The target is a nitrogen regulatory protein of the P-II family, from Pseudomonadota.

Target sequence: MNAIAQRLLTIVCESVLEPFLEEELPKLGVHGYTITDARGLGSHGRRSGAWRKEGNIRVEILCDEALAEVIVTHLRAEYERDYGLLIFSAPVQVHSA

Starting binder: MSERYRRILRRARLIKDPEARGFVHWALRAAVMGAAENPDLTAEELSFNFDVDESEYIRVRLTKLEDGRYRAEIEVVEKQ

Here is the predicted structure of the unmutated complex.
Amino acid sequence: MNAIAQRLLTIVCESVLEPFLEEELPKLGVHGYTITDARGLGSHGRRSGAWRKEGNIRVEILCDEALAEVIVTHLRAEYERDYGLLIFSAPVQVHSA
Amino acid sequence: MSERYRRILRRARLIKDPEARGFVHWALRAAVMGAAENPDLTAEELSFNFDVDESEYIRVRLTKLEDGRYRAEIEVVEKQ
Repeated sequence: MNAIAQRLLTIVCESVLEPFLEEELPKLGVHGYTITDARGLGSHGRRSGAWRKEGNIRVEILCDEALAEVIVTHLRAEYERDYGLLIFSAPVQVHSA
Repeated sequence: MSERYRRILRRARLIKDPEARGFVHWALRAAVMGAAENPDLTAEELSFNFDVDESEYIRVRLTKLEDGRYRAEIEVVEKQ
């Protein structure tokens, strides 16, 4: 099986966005993605009596260039102004089905 | 996901205290997901109000479940 060229789109954002992304990504045509918890120095509420930390998530999506552009455009329009959002992508070879 | 939760997401940005904003973010996620852990809390029931602006506040009500997680009810409330 020859490898299939795609892009790995990575989104790092505040955890509060997770359920909204889970609703929105399928509507944009995304059929698979992975979400992992992420730690780092971010715009978290630092220390509170009720809270220790608000986390970040890392979302990874394998997609072609056209879909990647749709996702990036949507996320920037909806979230970039109000929330921490880091989006980047790289070409990858997909070796599995 | 109801439009009510999206409205809360947008309103939570207006909370200036970062600790209060972080709490509201956690509560919103807990409400959407059904329940969430919070090891910093011990009470069986909790209620909080967070000013957004002169006309609205966000109300958070937490109920501790038998498994120790909290169910959250969260809403935007108009001031009288």

All structures here were predicted, and every effect on binding was judged from those computed complexes, not measured.

We begin with V32A, which the calculation favored. The starting binder had no reliable pose, whereas Ala32, in helix 2, packed against the target's Pro19. Perhaps the smaller side chain let the helix approach more closely. This design became the template, the base for further edits.

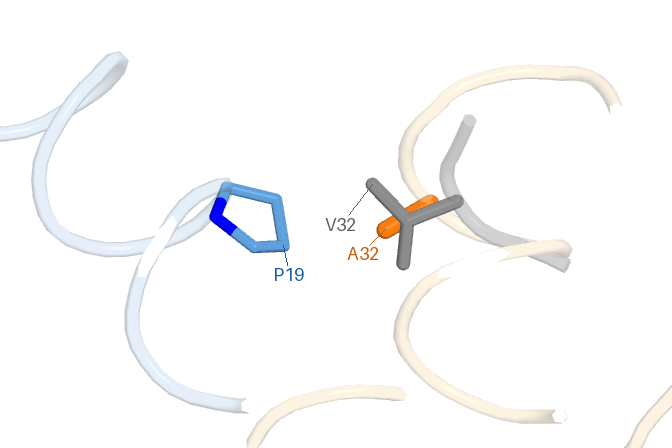
V32A beside target Pro19, with the old side chain in gray, the new one in orange and target residues in blue. The close-ups each come from a single predicted structure, whose polar contacts are dashed; the text follows the consensus of the predictions, so the two can differ.

E19T left predicted binding essentially unchanged. Glu19, in the binder's helix 2, had made no consistent contact. Thr19 packed on the target's Trp51, but binder Arg13 lost its salt bridge to target Glu14. The template stayed.

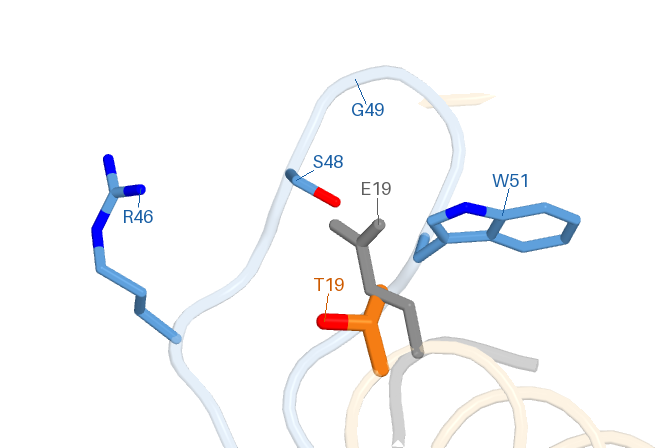
E19T with target Arg46, Ser48, Gly49 and Trp51.

With E19A, the design was about as likely to bind, by the model. Alanine also reached the target's Trp51, and binder Arg29 gained a hydrogen bond to the backbone of target Ser15. Those additions brought no clear benefit, and Glu19 remained.

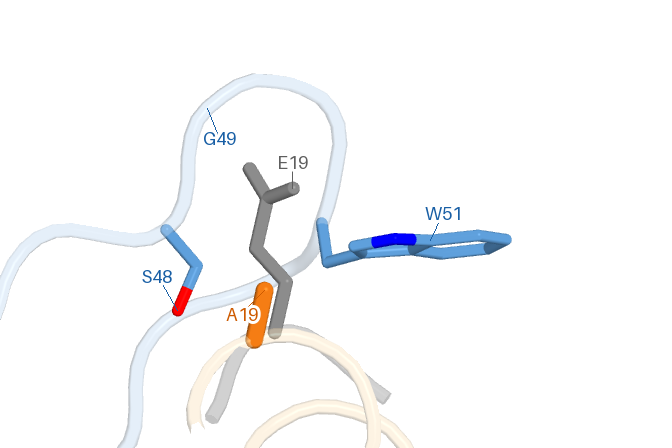
E19A with target Ser48, Gly49 and Trp51.

The calculation strongly disfavored P39N. Pro39, in a binder loop, had no steady contact with the target, yet the variant could not be placed with confidence. Contacts do not explain this, though proline's ring may have held the loop in a useful shape.

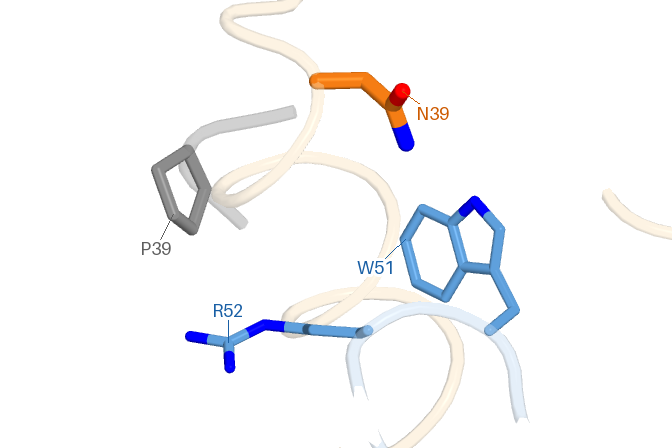
P39N laid onto the template's pose, with target Trp51 and Arg52.

R6Y+H25K+V76L was predicted to stabilize the complex. In helix 1, Arg6 had formed salt bridges with the target's Glu23 and Glu24 and a hydrogen bond to its Tyr79. Tyr6 gave these up, kept the packing on target Phe20 and Glu24, and hydrogen-bonded to Glu24. In helix 2, Lys25 preserved the histidine's packing on target Val16 and Glu54, and its positive charge added a salt bridge to target Glu14. Position 76, in strand 3, had no steady contact before or after.

Elsewhere, binder Glu19 picked up target Ser48, while binder Arg29 packed on target Val16 and hydrogen-bonded to the Ser15 backbone. An aromatic ring beside Phe20 and a lysine beside an acid both make chemical sense, but no edit was tested alone. All three entered the template.

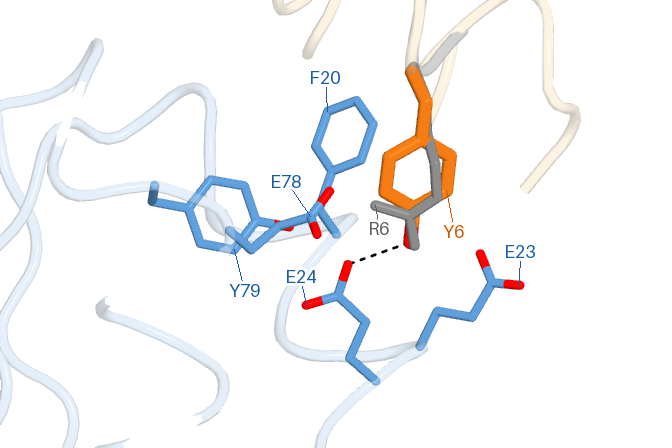
R6Y with target Phe20, Glu23, Glu24, Glu78 and Tyr79.

L9V made the binder far less likely to bind, by the model. Leu9, in helix 1, had nestled among the target's Val16, Leu17, Phe20, Tyr79 and Tyr83, with a backbone hydrogen bond to Tyr83. With valine, no dependable pose emerged. Being shorter and branched close to the backbone, it probably could not fill this hydrophobic patch.

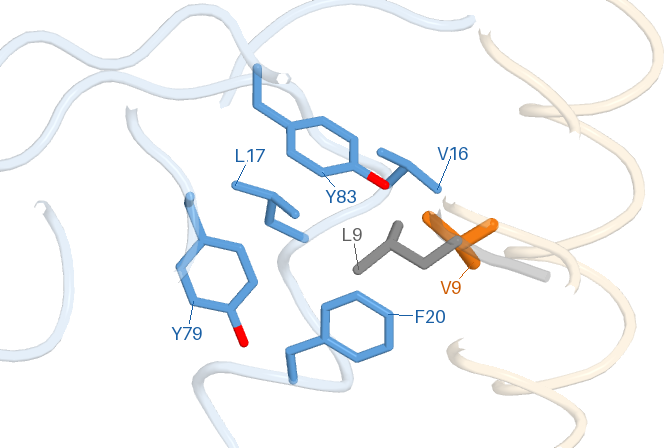
L9V with target Val16, Leu17, Phe20, Tyr79 and Tyr83.

R13P was strongly favored by the calculation. Arg13, in helix 1, had packed on the target's Asp82, and Pro13 packed on both Asp82 and Tyr83. Meanwhile, binder Glu19, Asn38 and Phe48 lost their contacts with target Ser48, Arg52 and Trp51, respectively. Proline often disrupts a helix, but here its compact, rigid ring may have shaped the backbone to fit the target. Pro13 joined the template.

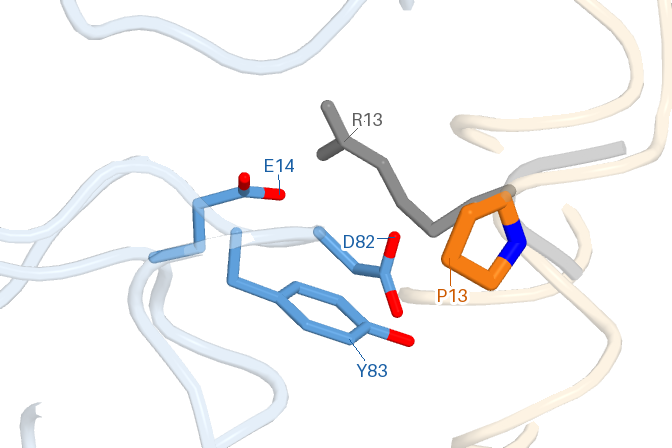
R13P with target Glu14, Asp82 and Tyr83.

A72P was neutral in the calculation. Neither residue at this position in the binder's strand 3 made a steady contact with the target, and Ala72 was retained.

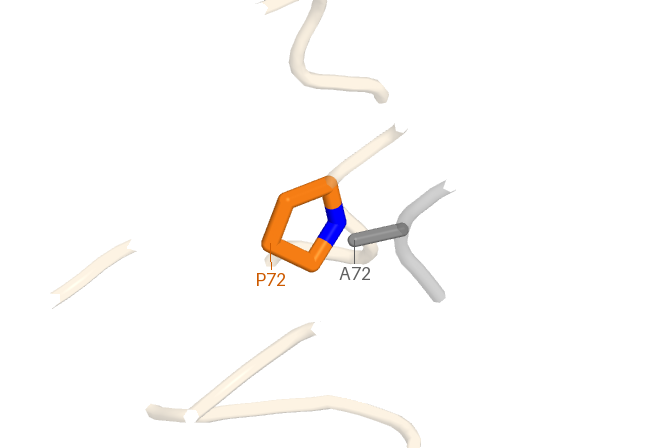
A72P, with no target residue near enough to be drawn.

N38D+T42D+Y57K was predicted to destabilize the complex severely, leaving no trustworthy pose. Binder Asn38, in a loop, had only grazed the target's Lys53, while Thr42 in a loop and Tyr57 in strand 2 had no consistent contact. The contacts offer little explanation, and the three new charges may have disturbed the binder itself.

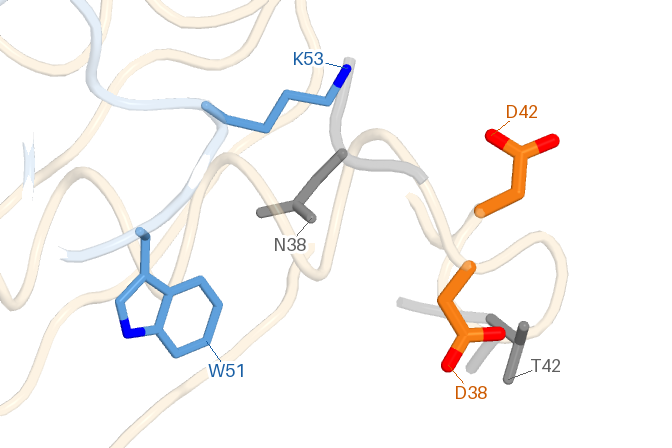
N38D+T42D laid onto the template's pose, with target Trp51 and Lys53.

L9M+P13I+G22T was heavily disfavored, and the model could no longer settle on a pose. The template's Leu9 had filled the hydrophobic patch, Pro13 had rested on target Asp82 and Tyr83, and Gly22 in helix 2 had just brushed target Trp51 and Glu54. Methionine is more flexible than leucine, isoleucine lacks proline's ring, and threonine needs more room than glycine. Any of these might have mattered.

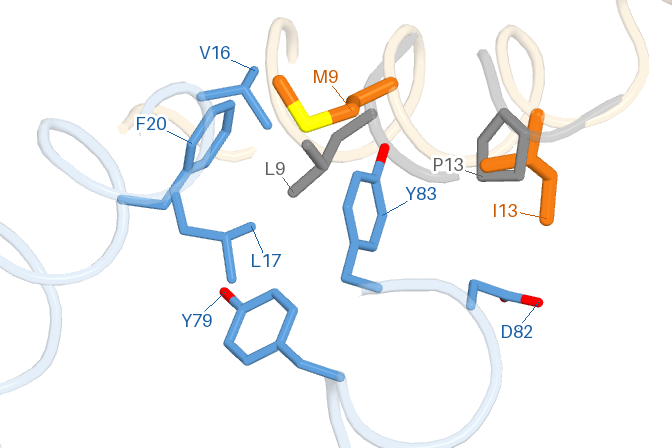
L9M+P13I laid onto the template's pose, with target Val16, Leu17, Phe20, Tyr79, Asp82 and Tyr83.

By the model, M1R+E19R+L28M was also much less likely to bind, and its placement was uncertain. Binder Met1 had packed on the target's Pro19, Phe20 and Glu23, with a backbone hydrogen bond to Glu23. Binder Glu19 by now packed on target Trp51 and made a backbone hydrogen bond with it, while Leu28, in helix 2, lay against target Val16 and Phe20. Two arginines and a floppier side chain may have suited these largely nonpolar surfaces poorly, though their effects cannot be separated.

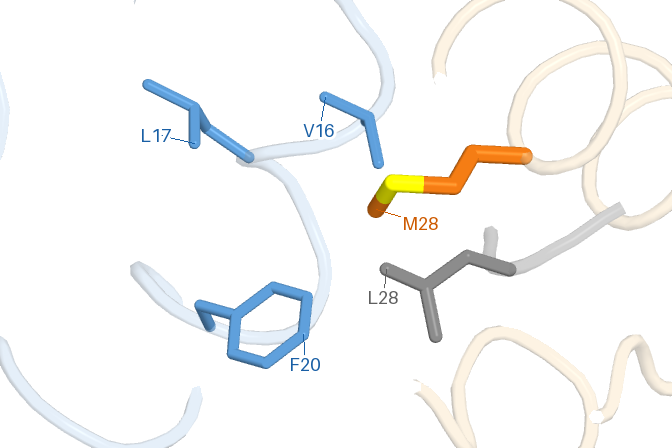
L28M laid onto the template's pose, with target Val16, Leu17 and Phe20.

For P13L, the prediction was a greatly destabilized complex. Leu13 still packed on the target's Asp82 and Tyr83, and binder Phe48 regained target Trp51. However, binder Met1 lost its packing on target Glu23, and binder Lys25 lost target Tyr83. Since leucine touched the same neighbors as proline, I infer that proline's advantage lay in its compact shape or its hold on the backbone.

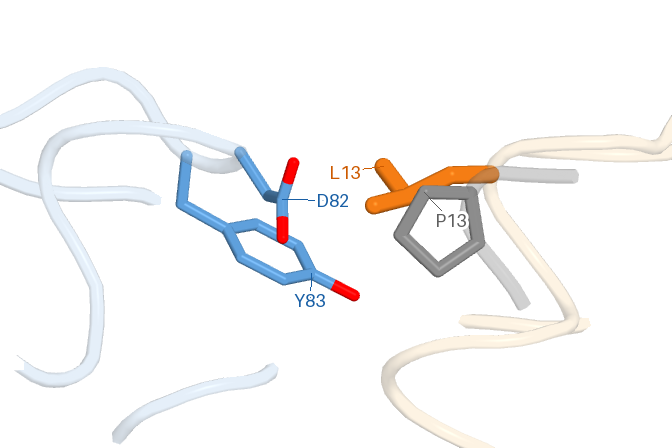
P13L with target Asp82 and Tyr83.

Y5E+P13R+E19V was strongly disfavored by the calculation and yielded no convincing pose. It replaced the binder's Tyr5, which had packed from helix 1 onto target Phe20, with a charged residue. It also removed Pro13 from Asp82 and Tyr83 and changed the residue facing Trp51 on the target. An earlier template had held a pose with Arg13, so one or both of the other edits probably contributed.

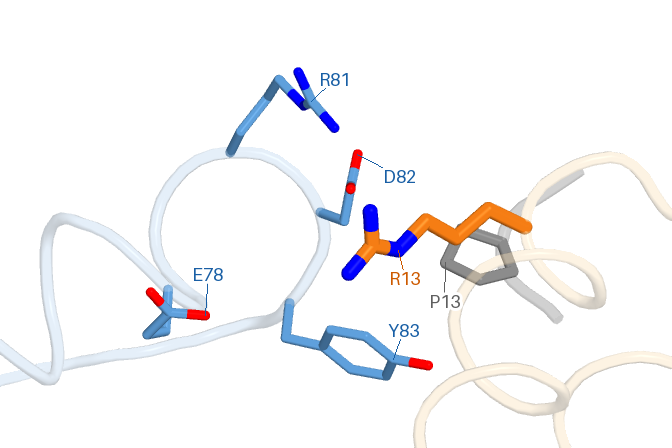
P13R laid onto the template's pose, with target Glu78, Arg81, Asp82 and Tyr83.

E44D made no appreciable difference to predicted binding. It shortened an acidic side chain in a binder loop, with no steady target contact either way. The template kept Glu44.

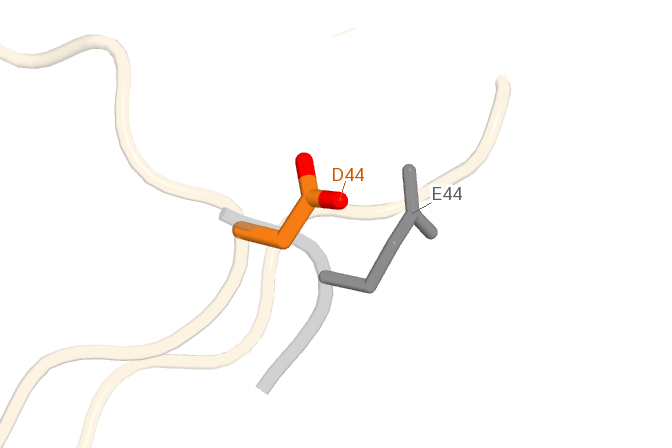
E44D, with no target residue near enough to be drawn.

L28V was predicted to destabilize the complex sharply. Binder Leu28 had packed on the target's Val16 and Phe20, and with valine the model found no reliable pose. As at position 9, the shorter side chain probably lacked the reach, and valine is also less comfortable in a helix.

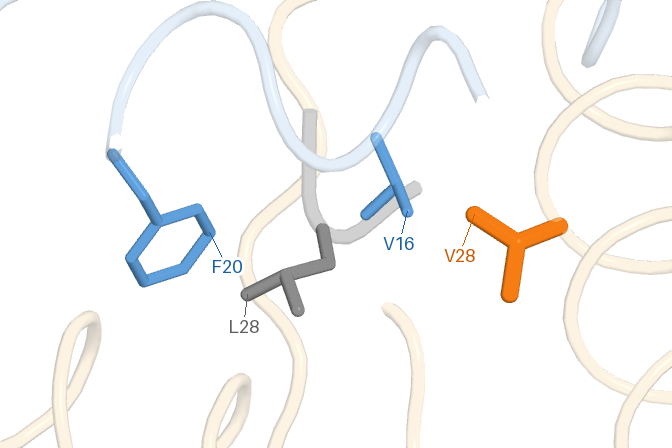
L28V laid onto the template's pose, with target Val16 and Phe20.

P18A+G22H+F23K left the binder far less likely to bind, by the model, with no well-defined pose. All three edits fell in helix 2. Pro18 had no steady contact, Gly22 had lightly touched target Trp51 and Glu54, and Phe23 had packed on that same tryptophan. Crowding by histidine or the loss of an aromatic partner could explain the result, as could removing the proline.

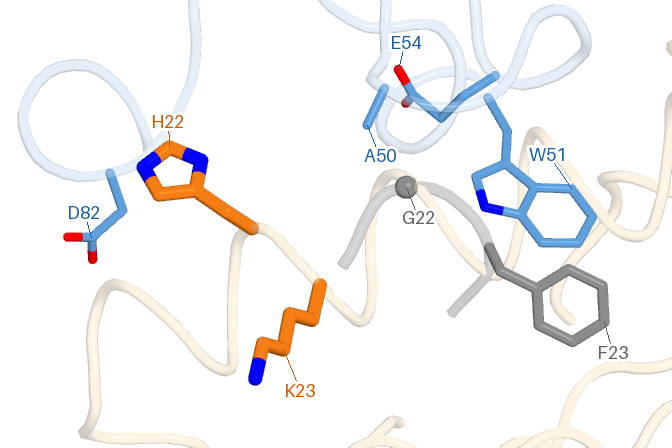
G22H+F23K laid onto the template's pose, with target Ala50, Trp51, Glu54 and Asp82.

The best design overall was therefore the template carrying R6Y+R13P+H25K+V32A+V76L. It was far more likely to bind than the start, by the model, and had a confidently predicted interface.

Final binder: MSERYYRILRRAPLIKDPEARGFVKWALRAAAMGAAENPDLTAEELSFNFDVDESEYIRVRLTKLEDGRYRAEIELVEKQ

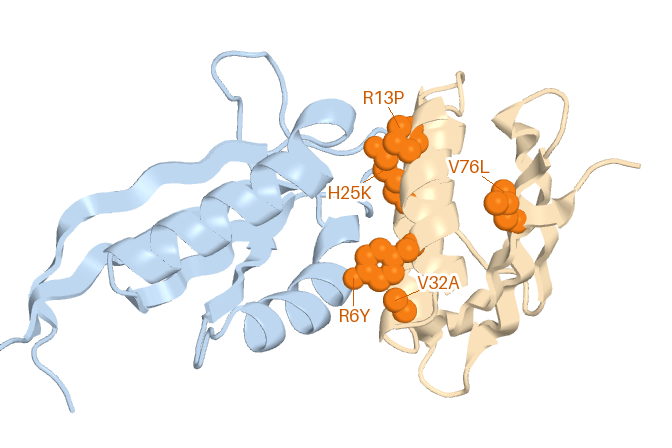
The whole final complex, with the target in pale blue, the binder in pale orange and the side chains that differ from the start as orange spheres.

So what does this target want? The predictions favor nonpolar cover for its Val16, Leu17, Phe20, Tyr79 and Tyr83, centered on binder Leu9 and Leu28, with Met1, Tyr5 and Tyr6 around target Phe20. They favor proline at binder position 13, against target Asp82 and Tyr83, and a small alanine at 32, against target Pro19.

The favored design also met the target's Glu14 and Glu18 with binder Lys25 and Arg29, and packed binder Met33 on target Glu18 and Pro19. Along the target's loop, binder Glu19 and Phe23 lay on Trp51, and binder Trp26 and Pro39 on Lys53. Most of these supporting choices were never tested singly.

The predictions argue against valine at binder position 9 or 28, leucine or arginine at 13, and asparagine at 39. More tentatively, they discourage bulk at 22 and charges in place of Met1, Tyr5 or Phe23. The edits tried at binder positions 44 and 72, away from the target, offered no predicted gain.